Designing a minibinder against an archaeal YbaK-domain protein

A lone phenylalanine stood out in this site, the only aromatic residue among aliphatic, polar and charged neighbours. It belonged to our target, a YbaK/aminoacyl-tRNA synthetase-associated domain-containing protein from Euryarchaeota.

The target sequence: MKNLKERVKNYDTEFIEFKEKVRTVKQAEELLGISSREIIKSLVMIGDEPILCIIPGNKSIDFKKLRKFCENIRLATEEEVLNMTGYKVGGVPPILDIKVLIDKRVMNKEYVYGGGGNEHALLKIKPQDIVKINRNIEIVNIAK

The starting binder, 64 residues long: DEEDEKDEKMAQILNEIIDILVKMAEEVDEDSPEGIILREAIAILRSIQDAIMFRLEQMRGQIQ

A model of the two together, with the target as the first chain:
Amino acid sequence: MKNLKERVKNYDTEFIEFKEKVRTVKQAEELLGISSREIIKSLVMIGDEPILCIIPGNKSIDFKKLRKFCENIRLATEEEVLNMTGYKVGGVPPILDIKVLIDKRVMNKEYVYGGGGNEHALLKIKPQDIVKINRNIEIVNIAK
Amino acid sequence: DEEDEKDEKMAQILNEIIDILVKMAEEVDEDSPEGIILREAIAILRSIQDAIMFRLEQMRGQIQ
Repeated sequence: MKNLKERVKNYDTEFIEFKEKVRTVKQAEELLGISSREIIKSLVMIGDEPILCIIPGNKSIDFKKLRKFCENIRLATEEEVLNMTGYKVGGVPPILDIKVLIDKRVMNKEYVYGGGGNEHALLKIKPQDIVKINRNIEIVNIAK
Repeated sequence: DEEDEKDEKMAQILNEIIDILVKMAEEVDEDSPEGIILREAIAILRSIQDAIMFRLEQMRGQIQ
């Protein structure tokens, strides 16, 4: 959380905090009054190494496409997400110190809303800034 | 939830089984009867795992 705020402080970002939990795309839609197309999902995978997959909120992972990057890949469990990232499922931001694969369709938006580091926060951020801030990221086609 | 935990466990088990089958397939000629059967088994198990992982993603509905 503190490290996240420091990493984004010089970019056009906004943390949006809620009294209510905002863990799901549906909760974010309801609380912000926005479309799931403006929301992103940060999905932590287990392959040869941990991989963060970022896709639009209205889409799902295409595992056939994802296997081009790692043959034997699966969703991380909630326990694995916490242990590997320090964030709980529902608060994982689109900026981590692991390999990141961002779906090309995310790049078509001016701003997106993703996890803000805990269950009560969202991060509004430009997709190009997600690419700039992450040290190991690739724009790919992994959603359906 | 209990359904999510079961699906997470099943996805892990399938991953382990698939890893074993992939390793076995590397030890045989891909055109052999054994190689063909192993590749078919892997494809079936991956289809099942993908369905489970899709269900997990949908039921979580999470920004993560």

Every structure and binding effect here was computed, not measured. At the outset, the binder's first helix lay along the target loop from Asn72 to Thr77. Its second helix set Met53 against that phenylalanine, target Phe63, and ended in a short tail.

1. With G61F in place, the binder was predicted to outbind the starting design. Gly61, late in the second helix, had offered only a backbone hydrogen bond to target Val25. Phenylalanine kept that bond and settled against target Lys41 and Leu43, probably covering nonpolar surface that glycine left bare. This mutant became the current lead.

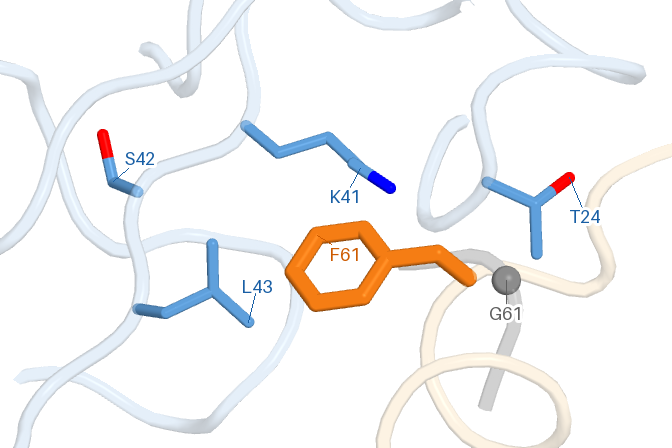
G61F beside target Lys41 and Leu43, with the old residue gray, the new one orange and target residues blue. In every panel, a dashed line is a polar contact in that particular model; the text goes by what most predictions agree on, which may be fewer bonds.

2. The D19A/E57L mutant was a worse binder than the current lead in the prediction, and was dropped. In the first helix, Ala19 gave up a hydrogen bond to target Asn72. In the second, Leu57 reached target Phe63 and Leu75 but lost glutamate's salt bridge to target Lys41 and its hydrogen bond to the backbone of target Ile61. The added packing apparently did not repay the polar losses.

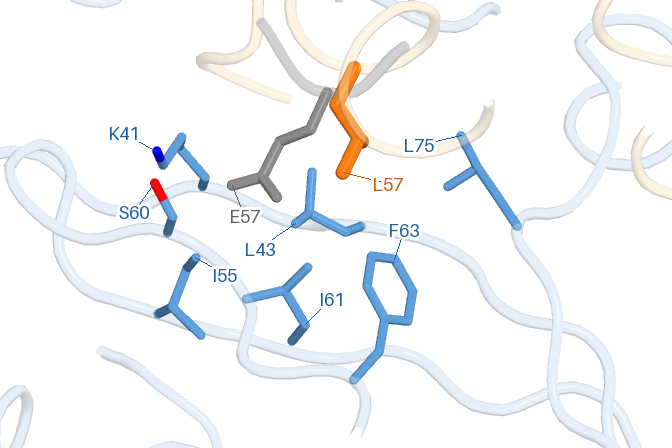
E57L among target Lys41, Leu43, Ile61, Phe63 and Leu75.

3. D19S/E57F, compared with the current lead, was predicted to reduce affinity sharply. No reliable bound arrangement emerged, so there were no new contacts to interpret. A bulky ring may have suited the polar partners of binder Glu57 poorly, although the serine could have contributed.

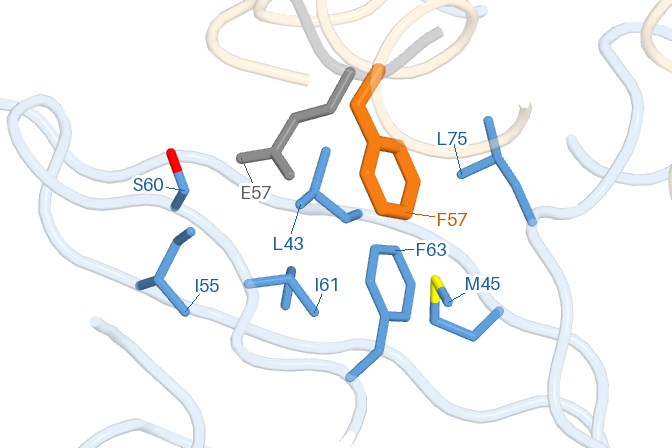
E57F near target Leu43, Ile61 and Phe63.

4. The binder was next modified through Q49I/F61I, and its computed affinity fell steeply. Gln49, in the second helix, had only grazed target Ile73 and Arg74, whereas Phe61 had rested on target Lys41 and Leu43. Losing the ring was a plausible cause, but this double mutant could not be placed with confidence.

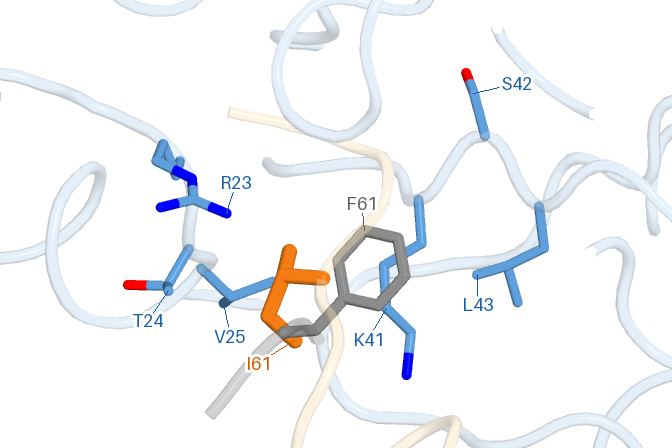
F61I near target Val25, Lys41 and Leu43.

5. The R60L/F61H change seemed to hurt predicted binding badly. Binder Arg60 had hydrogen-bonded to the backbone of target Ala76 and leaned on target Val89. Leu60 merely brushed target Thr24, and the more polar His61 scarcely reached target Leu43. Two neighbours in the second helix thus lost their hold together.

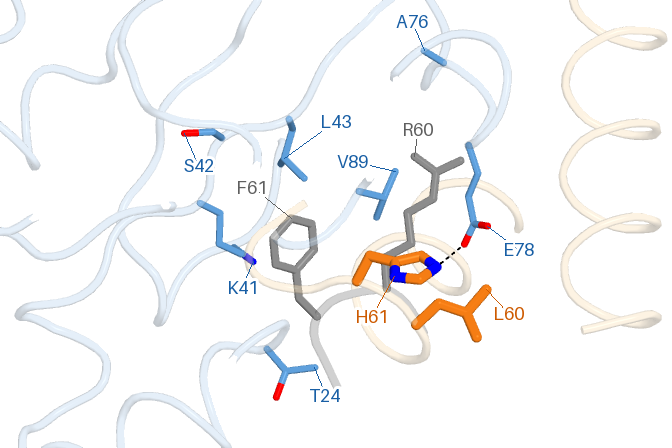
R60L and F61H with target Lys41, Leu43, Ala76 and Val89.

6. Introduced into the current lead, N15L/D50Y was a major setback for modelled binding. Asn15, in the first helix, had lain against target Arg74, while Asp50, in the second, had touched target Phe63 and paired with target Arg67. Tyrosine could not supply that negative charge, but without a trustworthy structure the cause stayed uncertain.

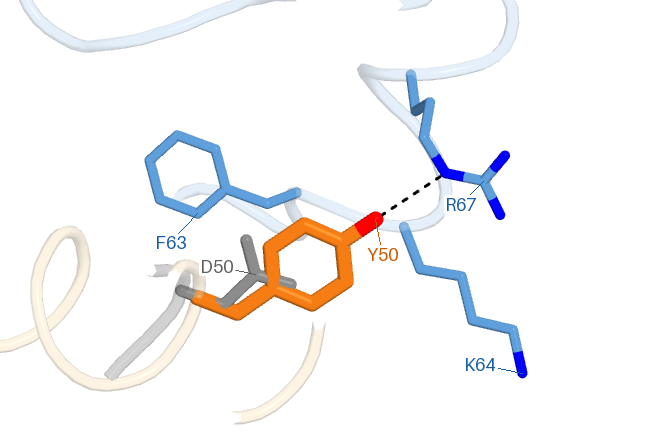
D50Y beside target Phe63, Lys64 and Arg67.

7. With M53Q in place, the modelled binder appeared to underperform the current lead. Glutamine kept methionine's contacts with target Phe63 and Arg74 and even added a hydrogen bond to the backbone of target Leu75. Taking an amide out of water to sit against an aromatic ring perhaps cost more than that bond returned.

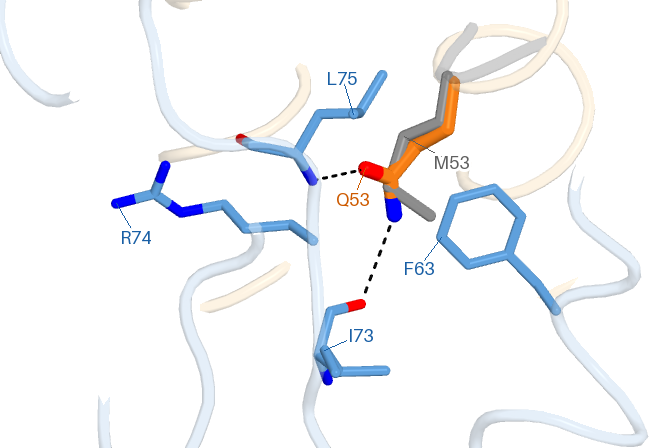
M53Q with target Phe63, Arg74 and Leu75.

8. The R60F mutant was computed to be a far worse binder than the current lead. Its ring lay against the charged target Glu78, and arginine's contacts with target Ala76 and Val89 disappeared. Phenylalanine had helped one position along, but here it seemed to meet surroundings too polar for it.

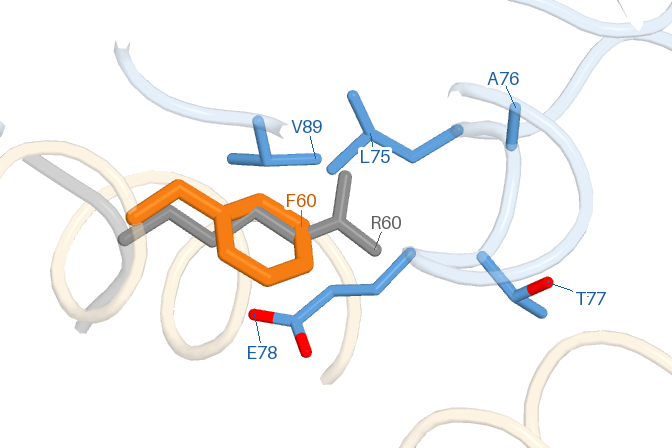
R60F near target Ala76, Glu78 and Val89.

9. V22L, compared with the current lead, was predicted to enhance affinity. Val22, in the first helix, had hardly reached target Glu71, whereas the longer leucine nestled against both Glu71 and Asn72. Binder Asn15 and Ile18 also gained contacts with target Asn72. This closer fit apparently outweighed a lost salt bridge between binder Arg46 and target Glu71, and the edit was kept.

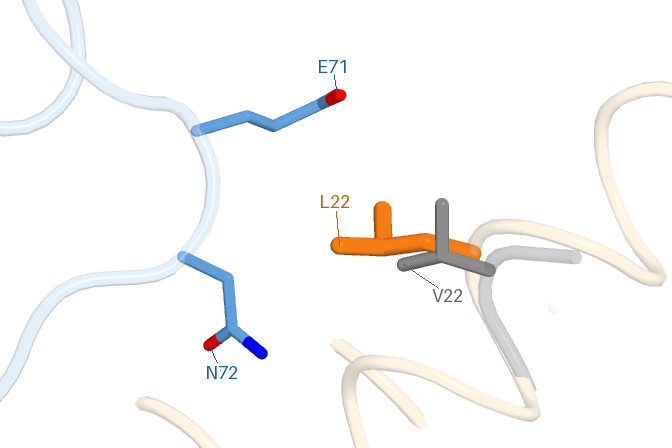
V22L beside target Glu71 and Asn72.

10. Through D4I/N15F the first helix was modified again, and expected affinity rose. Phe15 traded asparagine's side-chain hydrogen bond to target Asn72 for broad packing across target Ile46, Gly47, Asn72, Ile73 and Arg74. Ile4 made little contact but removed a negative charge near target Glu78. Either edit could have helped, and both were carried forward, although binder Phe61 lost its backbone bond.

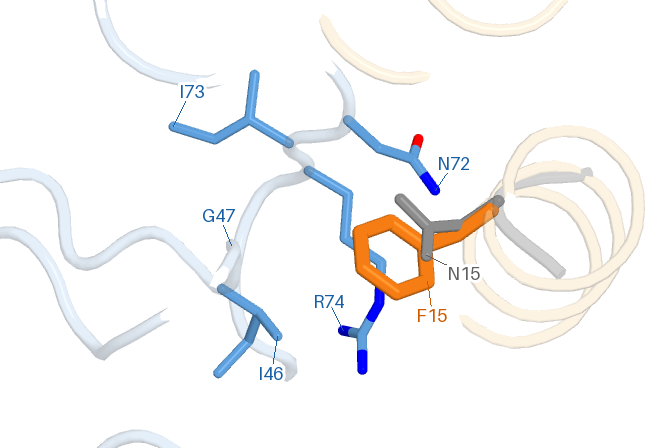
N15F among target Ile46, Gly47, Asn72, Ile73 and Arg74.

11. The D19E/I63E change seemed to help predicted binding, and this mutant became the current lead. Asp19 had by now almost lost touch with target Asn72, and the longer glutamate restored the hydrogen bond. In the tail, Ile63 had rested on target Lys26, while Glu63 only skimmed target Thr24. Nearby, binder Phe61 regained its backbone bond to target Val25, and binder Gln62 engaged target Val25 and Lys41.

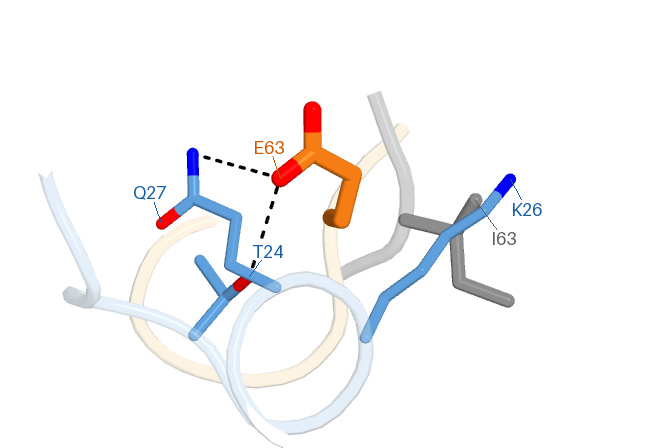
I63E near target Thr24, Lys26 and Gln27.

12. Introduced into this binder, E19D was a neutral change for computed binding, so Glu19 stayed. Returning to aspartate removed the hydrogen bond to target Asn72 at no evident cost. That pointed to I63E as the source of the previous gain, perhaps because it let its neighbours settle onto the target.

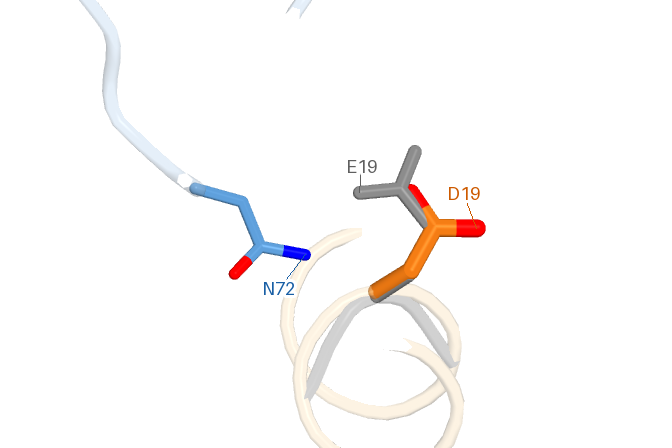
E19D beside target Asn72.

13. With E19Q/R60E in place, the binder was predicted to roughly match the current lead, which was retained. Gln19 still bonded to target Asn72. Glu60 lost arginine's contacts with target Ala76 and Val89 and turned a salt bridge with target Glu78 into a meeting of like charges. The contacts did not explain this tolerance, but the results with leucine and phenylalanine suggested that polarity mattered more here than the sign of the charge.

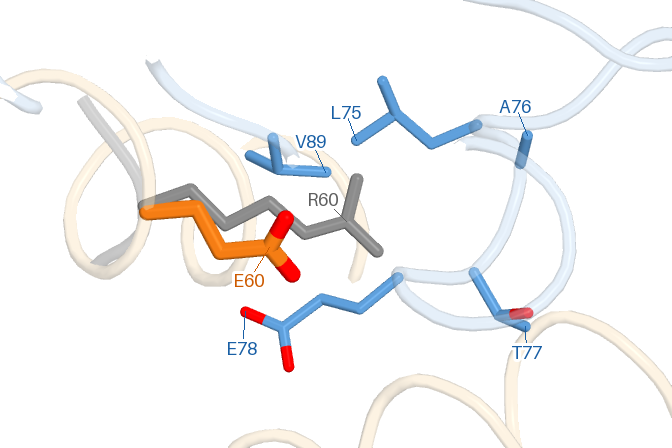
R60E near target Ala76, Glu78 and Val89.

14. The L22F/F61H mutant was, by prediction, a much worse binder than the current lead, and it sat differently on the target. Binder position 22 moved from target Glu71 and Asn72 to Val89. Position 61 abandoned target Val25, Lys41, Leu43 and Val89 for a glancing contact with Glu71. His61 had again accompanied a large loss, though it was never tested alone.

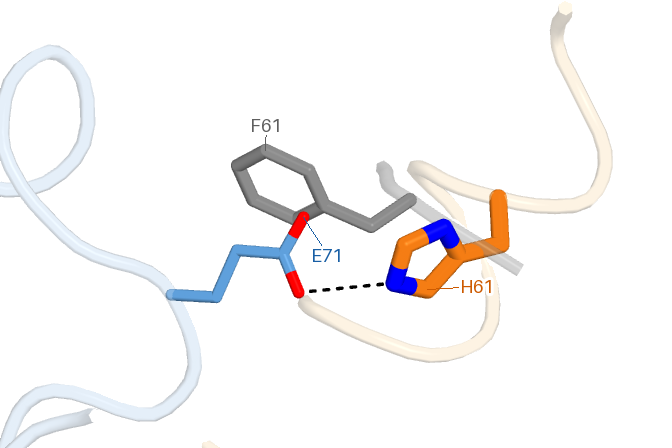
F61H and target Glu71, with the old binder laid onto the new pose.

15. E19L, compared with the current lead, was predicted to preserve affinity, and was not adopted. Leucine could not form glutamate's hydrogen bond and made only faint contact with target Asn72, again suggesting that the bond was dispensable.

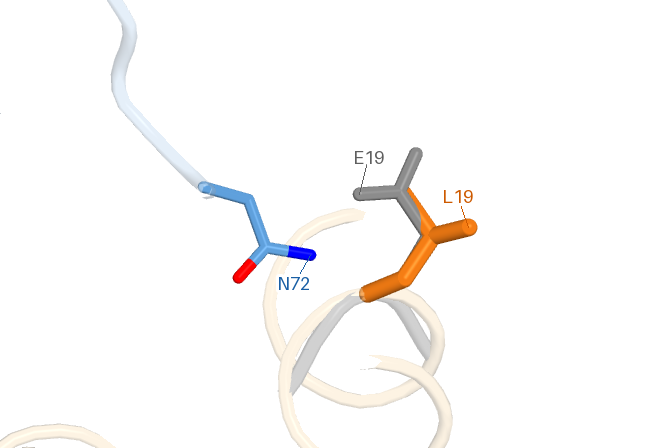
E19L beside target Asn72.

16. The binder was modified through M53V/E63L, and its modelled affinity fell a long way. The shorter Val53 still met target Phe63 but exchanged target Arg74 for Leu75, while Leu63 moved onto target Val25. Binder Gln62 lost its contacts with target Val25 and Lys41, and binder Glu57 its bond to the backbone of target Ile61. Valine may have suited the helix poorly, or leucine may have displaced its neighbour.

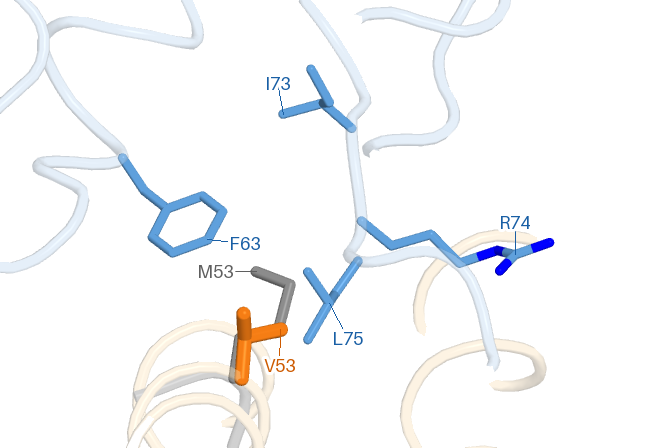
M53V with target Phe63, Arg74 and Leu75.

The best design was therefore mutant 11, which carried D4I/N15F/D19E/V22L/G61F/I63E and was predicted to bind far better than the start.

Its sequence: DEEIEKDEKMAQILFEIIEILLKMAEEVDEDSPEGIILREAIAILRSIQDAIMFRLEQMRFQEQ

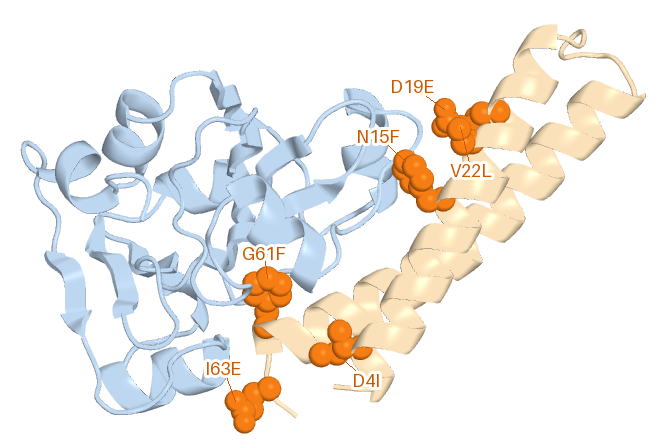
The final complex, with the target pale blue, the binder pale orange and side chains that differ from the start as orange spheres.

So what did this target want? The predictions favored nonpolar packing from both binder helices: Phe61 against target Lys41 and Leu43, Met53 against target Phe63, Leu22 against target Glu71 and Asn72, and probably Phe15 beside target Ile46 and Arg74. They also favored keeping binder Asp50 and Glu57 opposite target Arg67 and Lys41, although those acids were changed only in double mutants.

Elsewhere on the binder, the predictions preferred a charged side chain at position 60 and glutamate over a hydrophobic residue at 63, while position 19 was forgiving. They argued against a hydrophobic residue at 60, a polar amide at 53 and, less certainly, valine at 53 or isoleucine or histidine in place of Phe61.